# A nanobody against a YybH family protein

The starting design is a 125-residue nanobody that lays all three binding loops against a YybH family protein from Rhodobacterales.

Target sequence (possibly one domain of the protein): MSAANFIKDYEAALGTQDWNEVGPLIGEDARIVFSDGSLFEGKLAIQAAYERNFASIEGESYRMENIRWLAESSDTAAYMFDYYWAGYISGKDASGSGRGTAVLVRAKGKWVLIGEQLGPMNK

Starting nanobody: QVQLQESGGGLVQPGGSLRLSCAASGLTLSYYAMGWFRQAPGKEREFVAMIGRSGGRTDYADSVKGRFTISRDNGKNTVYLQMDSLKPEDTAVYYCAASGGLGGFSGDENLFESWGQGTQVTVSS

A model of the two together, with the target as the first chain:
Amino acid sequence: MSAANFIKDYEAALGTQDWNEVGPLIGEDARIVFSDGSLFEGKLAIQAAYERNFASIEGESYRMENIRWLAESSDTAAYMFDYYWAGYISGKDASGSGRGTAVLVRAKGKWVLIGEQLGPMNK
Amino acid sequence: QVQLQESGGGLVQPGGSLRLSCAASGLTLSYYAMGWFRQAPGKEREFVAMIGRSGGRTDYADSVKGRFTISRDNGKNTVYLQMDSLKPEDTAVYYCAASGGLGGFSGDENLFESWGQGTQVTVSS
Repeated sequence: MSAANFIKDYEAALGTQDWNEVGPLIGEDARIVFSDGSLFEGKLAIQAAYERNFASIEGESYRMENIRWLAESSDTAAYMFDYYWAGYISGKDASGSGRGTAVLVRAKGKWVLIGEQLGPMNK
Repeated sequence: QVQLQESGGGLVQPGGSLRLSCAASGLTLSYYAMGWFRQAPGKEREFVAMIGRSGGRTDYADSVKGRFTISRDNGKNTVYLQMDSLKPEDTAVYYCAASGGLGGFSGDENLFESWGQGTQVTVSS
């Protein structure tokens, strides 16, 4: 599995809103900064954050666009991306977008996310 | 089962101060971005302030910057709005709101899934 294939798998997993699909793609010691500046360290904390997001947004569609590779080797990759989502929160249409940077490593033949920082997208 | 309860509203003279509190039950605030909105009679509800889950990121409406301060105490499961230098145009019902979504950090009220009942703030001489 290439780093580019990981991005497609991660996008698809997030679209399921199911941690059983997302969790295998997250490293045990991963760190994620969400667009509100909050930092979650370790897979258990990240799971709690994602599962709360899945409970808050009903029927979420999610896509990543404009992938920009910063580094790619046989066992390490880093990229920037734009993301867009839409869904329902408490029965009301909601949507948003942002920009992120992510870092992957390959361990035991598998690519996993070890770092991600999300932030706002300028108008 | 989720409830947000505002308190601390009241009548105050122009130039005075009030501190609003928002206590939560049925949710752990450390997993939510929190916001304050307000609605004056005959007007649309508008964004006032919001604070990220860890308290490190804040945002304010231009009309309150420098006068209002949002803060949170996750140990008490509570969010505060310190309102200083109050003006008659600050008269409104103030609402506390919670957002569990991780898709953005913005004052769009559609991102907030849980709302309090509101507390009245009246600034009048």

Numbering is sequential along each chain and follows no antibody scheme. Every structure and every effect on binding described here is computed, not measured.

CDR1 rests on the target's helical R52, CDR2 meets the target's loop at S35 and D36, and CDR3 reaches the target's strand residues Y83 and W85. Each trial alters the template, meaning the best design so far.

## CDR3 and CDR2 across the strands and loops

Trial 1 combines G56V in CDR2 with G103R in CDR3. The binder's G56 has no steady contact, while its G103 hydrogen-bonds through the backbone to the target's Y83 and W85. Modeling suggests that the binder gains affinity, and both substitutions enter the template. R103 packs against the target's E60, Y62 and W85 and forms a salt bridge with E60. Since V56 finds no steady partner, the arginine is the likelier contributor, though it is not tested alone.

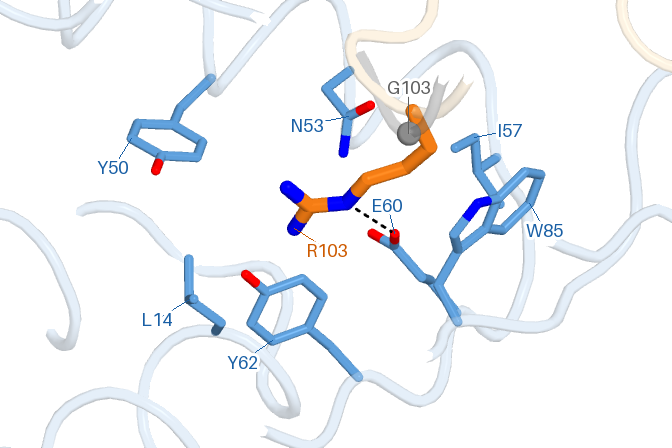
G103R among target residues including E60, Y62 and W85, with the old side chain gray, the new one orange and target residues blue. Each close-up shows one of several predicted models, with close polar atoms joined by dashes; the description keeps to bonds found in a majority of the models.

Trial 2 makes R53L and E113D. The binder's R53 forms a salt bridge with the target's D36 and packs on S38 and F40; its E113 hydrogen-bonds to the target's S56 and S90. With these in place, the target is predicted to be engaged less well than by the template. The pose shifts, L53 stays near D36 but cannot pair with its charge, and the shorter D113 has no steady contact. Either loss could matter.

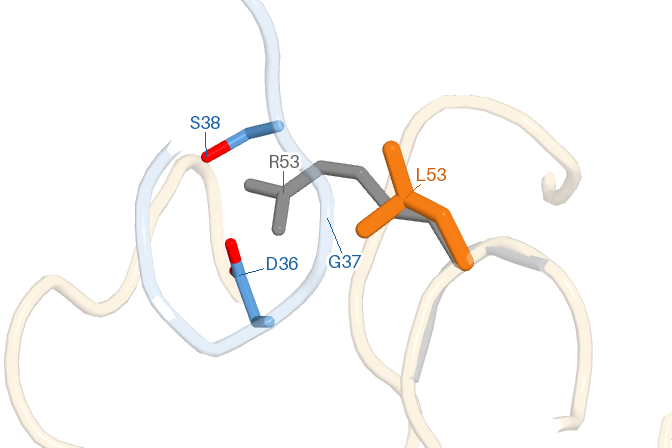
R53L beside the target's D36, G37 and S38, with the old binder laid onto the new pose.

Trial 3 introduces G101V and E113P in CDR3. The binder's G101 only grazes the target's N53, S56 and I57, and E113 holds the hydrogen bonds just described. In this model, the pair appears to leave the binder better at binding, and both are kept. V101 packs on the target's I57 and W85, and P113 on its I89. Both plausibly cover nonpolar surface, and both may stiffen the loop.

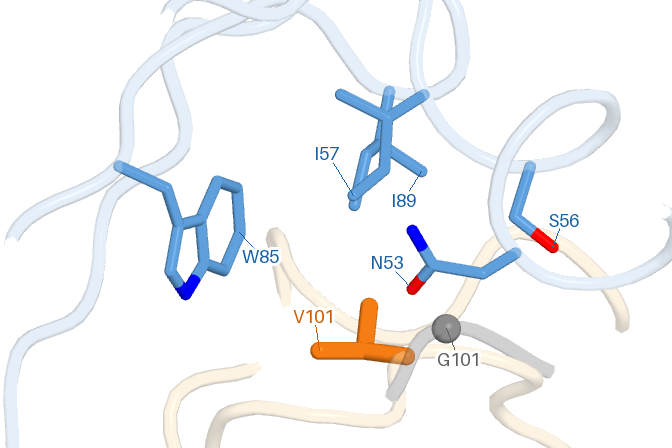
G101V with the target's N53, S56, I57, W85 and I89.

Trial 4 pairs Y31T with V101L. The binder's Y31, in CDR1, packs on the target's R52, and its V101 on the target's I57 and W85. Predicted binding gets worse. Both new residues keep those partners, while the binder's N110 loses a hydrogen bond to the target's D93 backbone. Side-chain shape may matter, but the contacts do not clearly explain the decline.

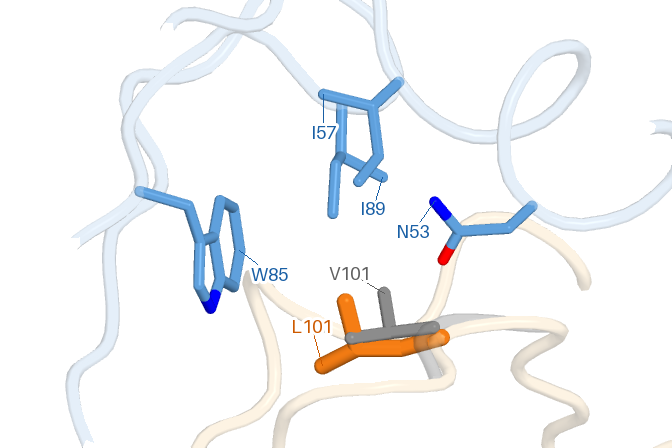
V101L beside the target's N53, I57, W85 and I89.

Trial 5 makes A33D in CDR1 and F105L in CDR3. Both old residues adjoin the target's D36, the alanine lightly and the phenylalanine packed against it. The prediction is sharply reduced binding, and no reliable pose emerges. A carboxylate beside D36 could be repelled, and leucine lacks the broad aromatic face, but these explanations cannot be separated.

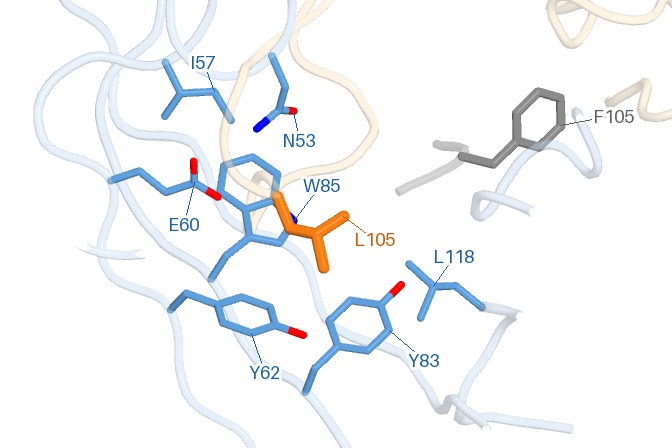
F105L, with the variant laid onto the earlier design's pose and target residues including Y62, Y83 and W85 drawn.

## The aromatic pocket and its surroundings

Trial 6 combines S54H with R103G. The binder's S54, in CDR2, brushes the target's G37 and S38. In the current template, R103 lies among the target's Y50, Y62, Y83 and L118, hydrogen-bonding to the first two and forming a salt bridge with E116. Modeling suggests a large loss of affinity, with no dependable pose. Glycine would vacate this pocket, but the starting design docks with glycine here, so crowding by histidine may share responsibility.

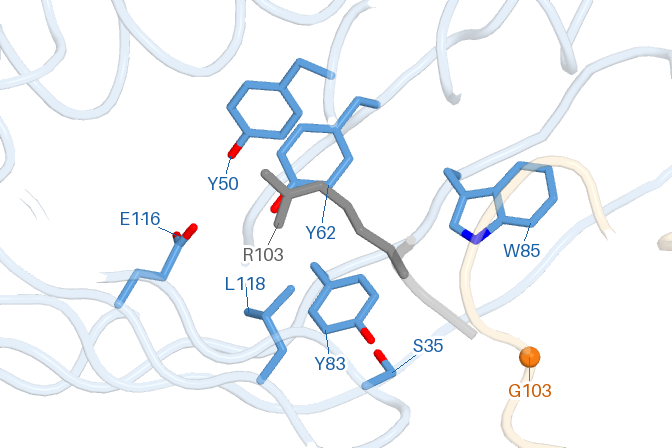
R103G near the target's Y50, Y62, Y83 and E116, with the variant laid onto the earlier design's pose.

Trial 7 makes Y31Q and R103K, changing the binder's contacts with the target's R52 and with the pocket. The target is predicted to be engaged about as well as by the template, which stays unchanged. Q31 adds a hydrogen bond to R52. K103 keeps the packing and the hydrogen bonds to the target's Y50 and Y62, but lacks the salt bridge. A long cation seems to suit the pocket even without that bridge, unless the glutamine masks a loss.

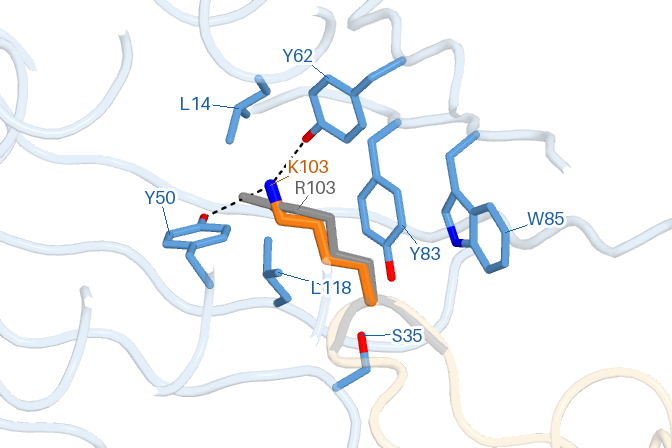
R103K among target residues including Y50, Y62, Y83 and L118.

Trial 8 replaces two binder arginines through R53G and R103Y. The first pairs with the target's D36, the second with its E116. In this model, the binder appears far worse at binding. G53 retains only a backbone hydrogen bond to D36. Y103 packs widely in the pocket but makes no side-chain hydrogen bonds. Extensive packing apparently cannot make up for the combined losses, which include both salt bridges.

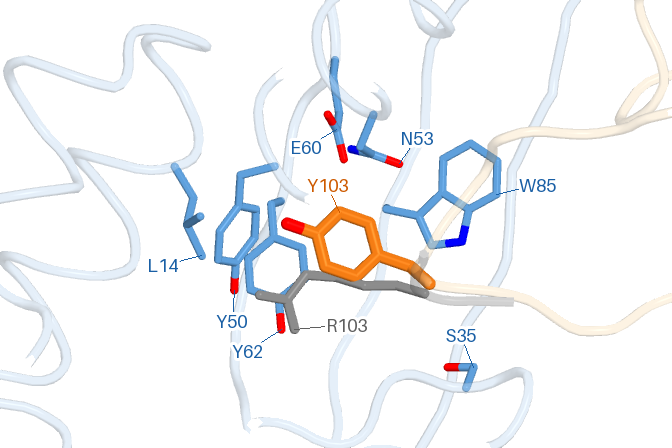
R103Y among target residues including Y50, N53, E60, Y62 and W85.

## The helix and the neighboring D36 loop

Trial 9 introduces T28I in CDR1 and G100L in CDR3. The binder's T28 has no steady contact, and its G100 lies just within reach of the target's N53 and S56. Predicted binding gets better, and both are carried forward. L100 packs on the target's helical R52 and S56, while the binder's Y32 loses its contact with R52. Leucine can cover the hydrocarbon stem of an arginine, and it is the more plausible contributor because I28 still has no steady partner.

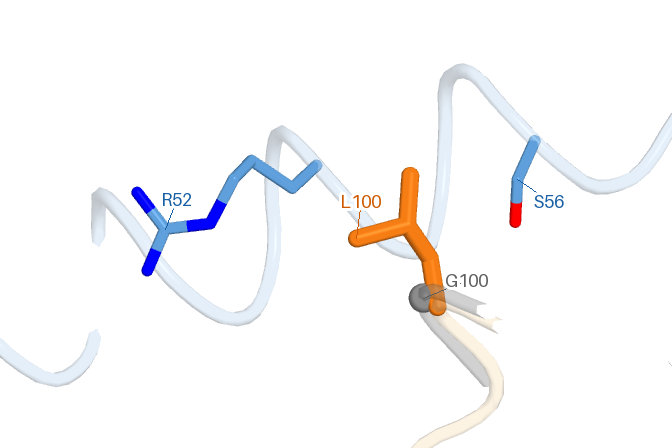
G100L beside the target's R52 and S56.

Trial 10 makes L102F and G104H in CDR3. The binder's L102 sits among the target's F34, A49, Y50 and N53, and the backbones of both L102 and G104 hydrogen-bond to the target's S35. The prediction is reduced binding. F102 moves toward the target's D36 and F40, and H104 hydrogen-bonds to its E60. Meanwhile, the binder's R53 loses its salt bridge and approaches the like-charged target R52. The added bulk seems to disrupt an existing network.

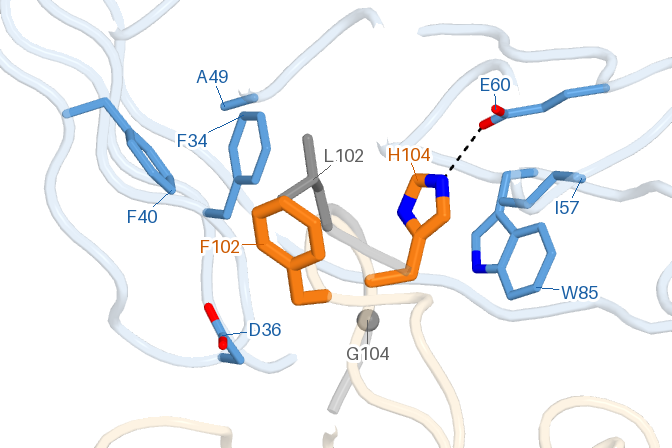
L102F and G104H with target residues including F34, D36, F40, E60 and W85.

Trial 11 pairs Y31F with R57I. The binder's Y31 rests on the target's R52; its R57, in CDR2, hydrogen-bonds to the target's S35 backbone and packs on D36 and P120. Modeling suggests that the binder loses affinity. F31 keeps its contact. The new isoleucine packs on the target's D36 and G37 but neither bonds to S35 nor reaches P120, a likely cost, though the missing tyrosine hydroxyl may also count.

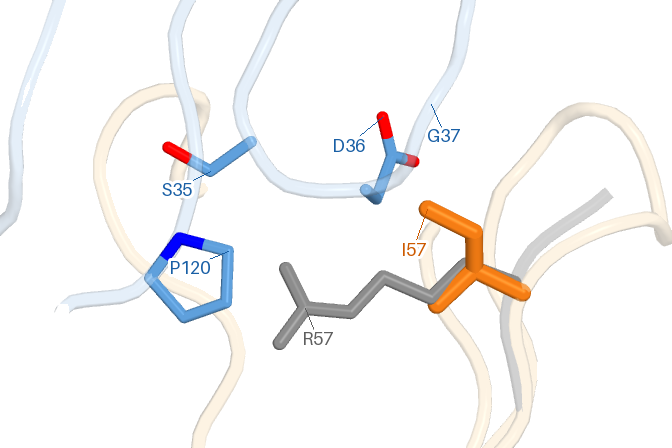
R57I with the target's S35, D36, G37 and P120.

Trial 12 makes R57N and V101D, altering that same binder arginine and the valine that packs on the target's W85. With these in place, the target is predicted to be engaged far less well. N57 hydrogen-bonds to the backbone of the target's S35 and D36 but misses P120, and D101 remains against W85. Pressing a carboxylate onto a nonpolar surface is probably costly, as may be removing a positive charge near D36.

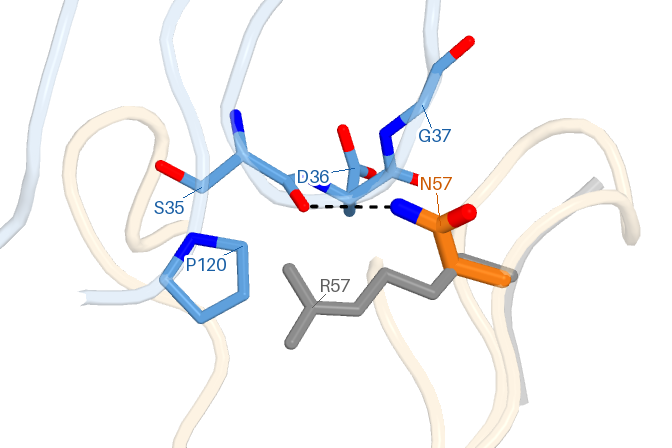
R57N with the target's S35, D36, G37 and P120.

Trial 13 combines Y31F and R53G, at the binder's contacts with the target's R52 and D36 respectively. In this model, binding appears far weaker. F31 still packs on R52, but G53 gives up the salt bridge and the packing on the target's D36, S38 and F40. Y31F accompanies a smaller decline in trial 11, and R53G a large one in trial 8, which points to the arginine's loss as the main cause.

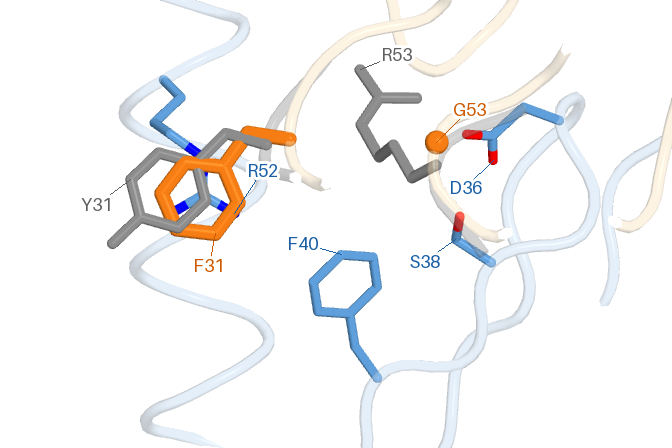
R53G and Y31F with the target's D36, S38, F40 and R52.

Trial 14 makes Y31R and V56E. The binder's Y31 packs on the target's R52, and its V56 skims the target's G37. Predicted binding gets much worse. R31 puts a positive charge next to R52, and the binder's L100 loses its packing there, so repulsion is a reasonable explanation. E56 makes little contact, although its charge could be unwelcome near the target's acidic loop.

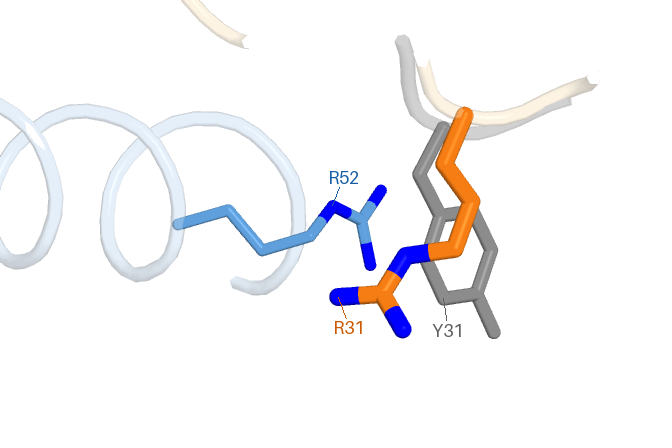
Y31R beside the target's R52.

## The flanks of CDR3 and CDR2

Trial 15 introduces V101N and N110R. The binder's V101 packs on the target's W85, while its N110 packs on the target's K92 and hydrogen-bonds to the D93 backbone. The prediction is greatly reduced binding, without a trustworthy pose. Asparagine would bring a polar group to a nonpolar patch, and arginine a like charge to K92; either could be responsible.

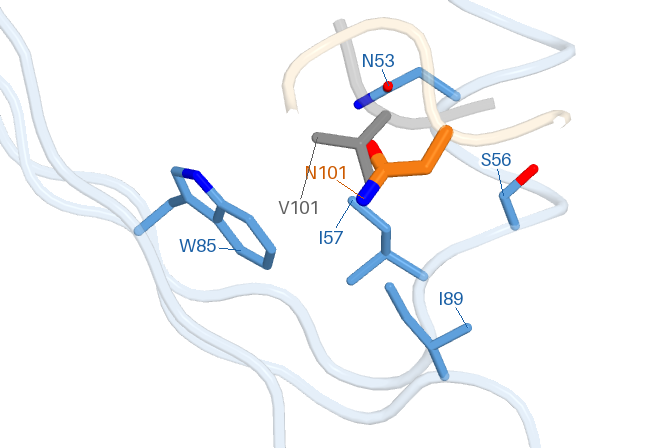
V101N with the target's N53, S56, I57, W85 and I89.

Trial 16 makes G52I and S54K in CDR2. The binder's G52 lightly contacts the target's D36, and its S54 packs on the target's S38. Modeling suggests a severe loss of affinity, and the pose is too uncertain to show contacts. These small residues flank the binder's R53, so enlarging them may keep CDR2 from approaching closely.

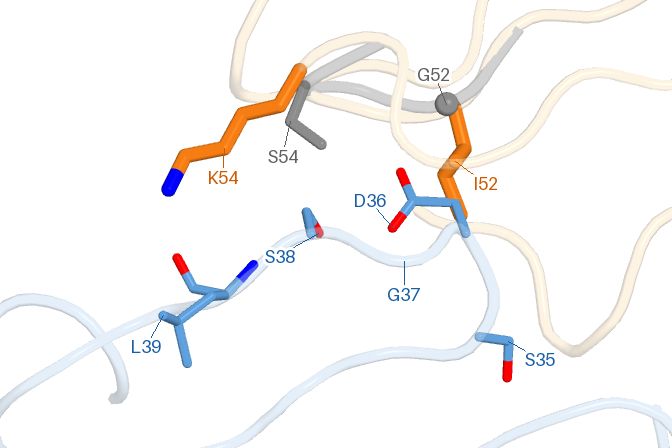
S54K and G52I near target residues S35 to L39, with the variant laid onto the earlier design's pose.

## The complete interface

The best design is the template from trial 9, carrying T28I, G56V, G100L, G101V, G103R and E113P. Its interface is modeled with confidence, and it is predicted to bind far better than the starting design.

Final nanobody: QVQLQESGGGLVQPGGSLRLSCAASGLILSYYAMGWFRQAPGKEREFVAMIGRSGVRTDYADSVKGRFTISRDNGKNTVYLQMDSLKPEDTAVYYCAASLVLRGFSGDENLFPSWGQGTQVTVSS

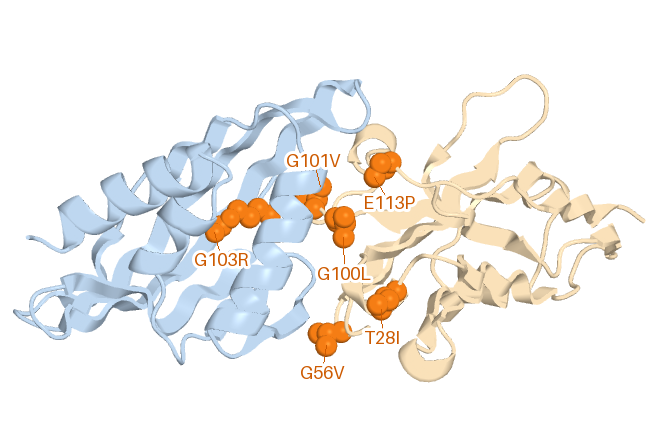
The whole final complex, with the target pale blue, the binder pale orange and side chains that differ from the start as orange spheres.

The predictions favor a long cation at binder position 103, where arginine hydrogen-bonds to the target's Y10, Y50 and Y62 and pairs with E116; lysine appears tolerable. They also favor the binder's R53 and R57 at the target's D36 loop, with F105 alongside and L102 and G104 bonding to the target's S35 backbone or side chain.

Around these anchors, the favored binder residues are mostly nonpolar: L100 on the target's helix, V101 and L111 on its W85, and P113 on its I89. Binder position 31 suits tyrosine, or possibly glutamine, against the target's R52, and N110 supplies a hydrogen bond to the target's D93 backbone.

Because every substitution is tested in a pair, the cautions are inferences. The predictions disfavor positive charge facing the target's R52 or K92, negative charge near its D36, polar side chains at binder position 101, and added bulk at binder positions 52, 54, 102 and 104.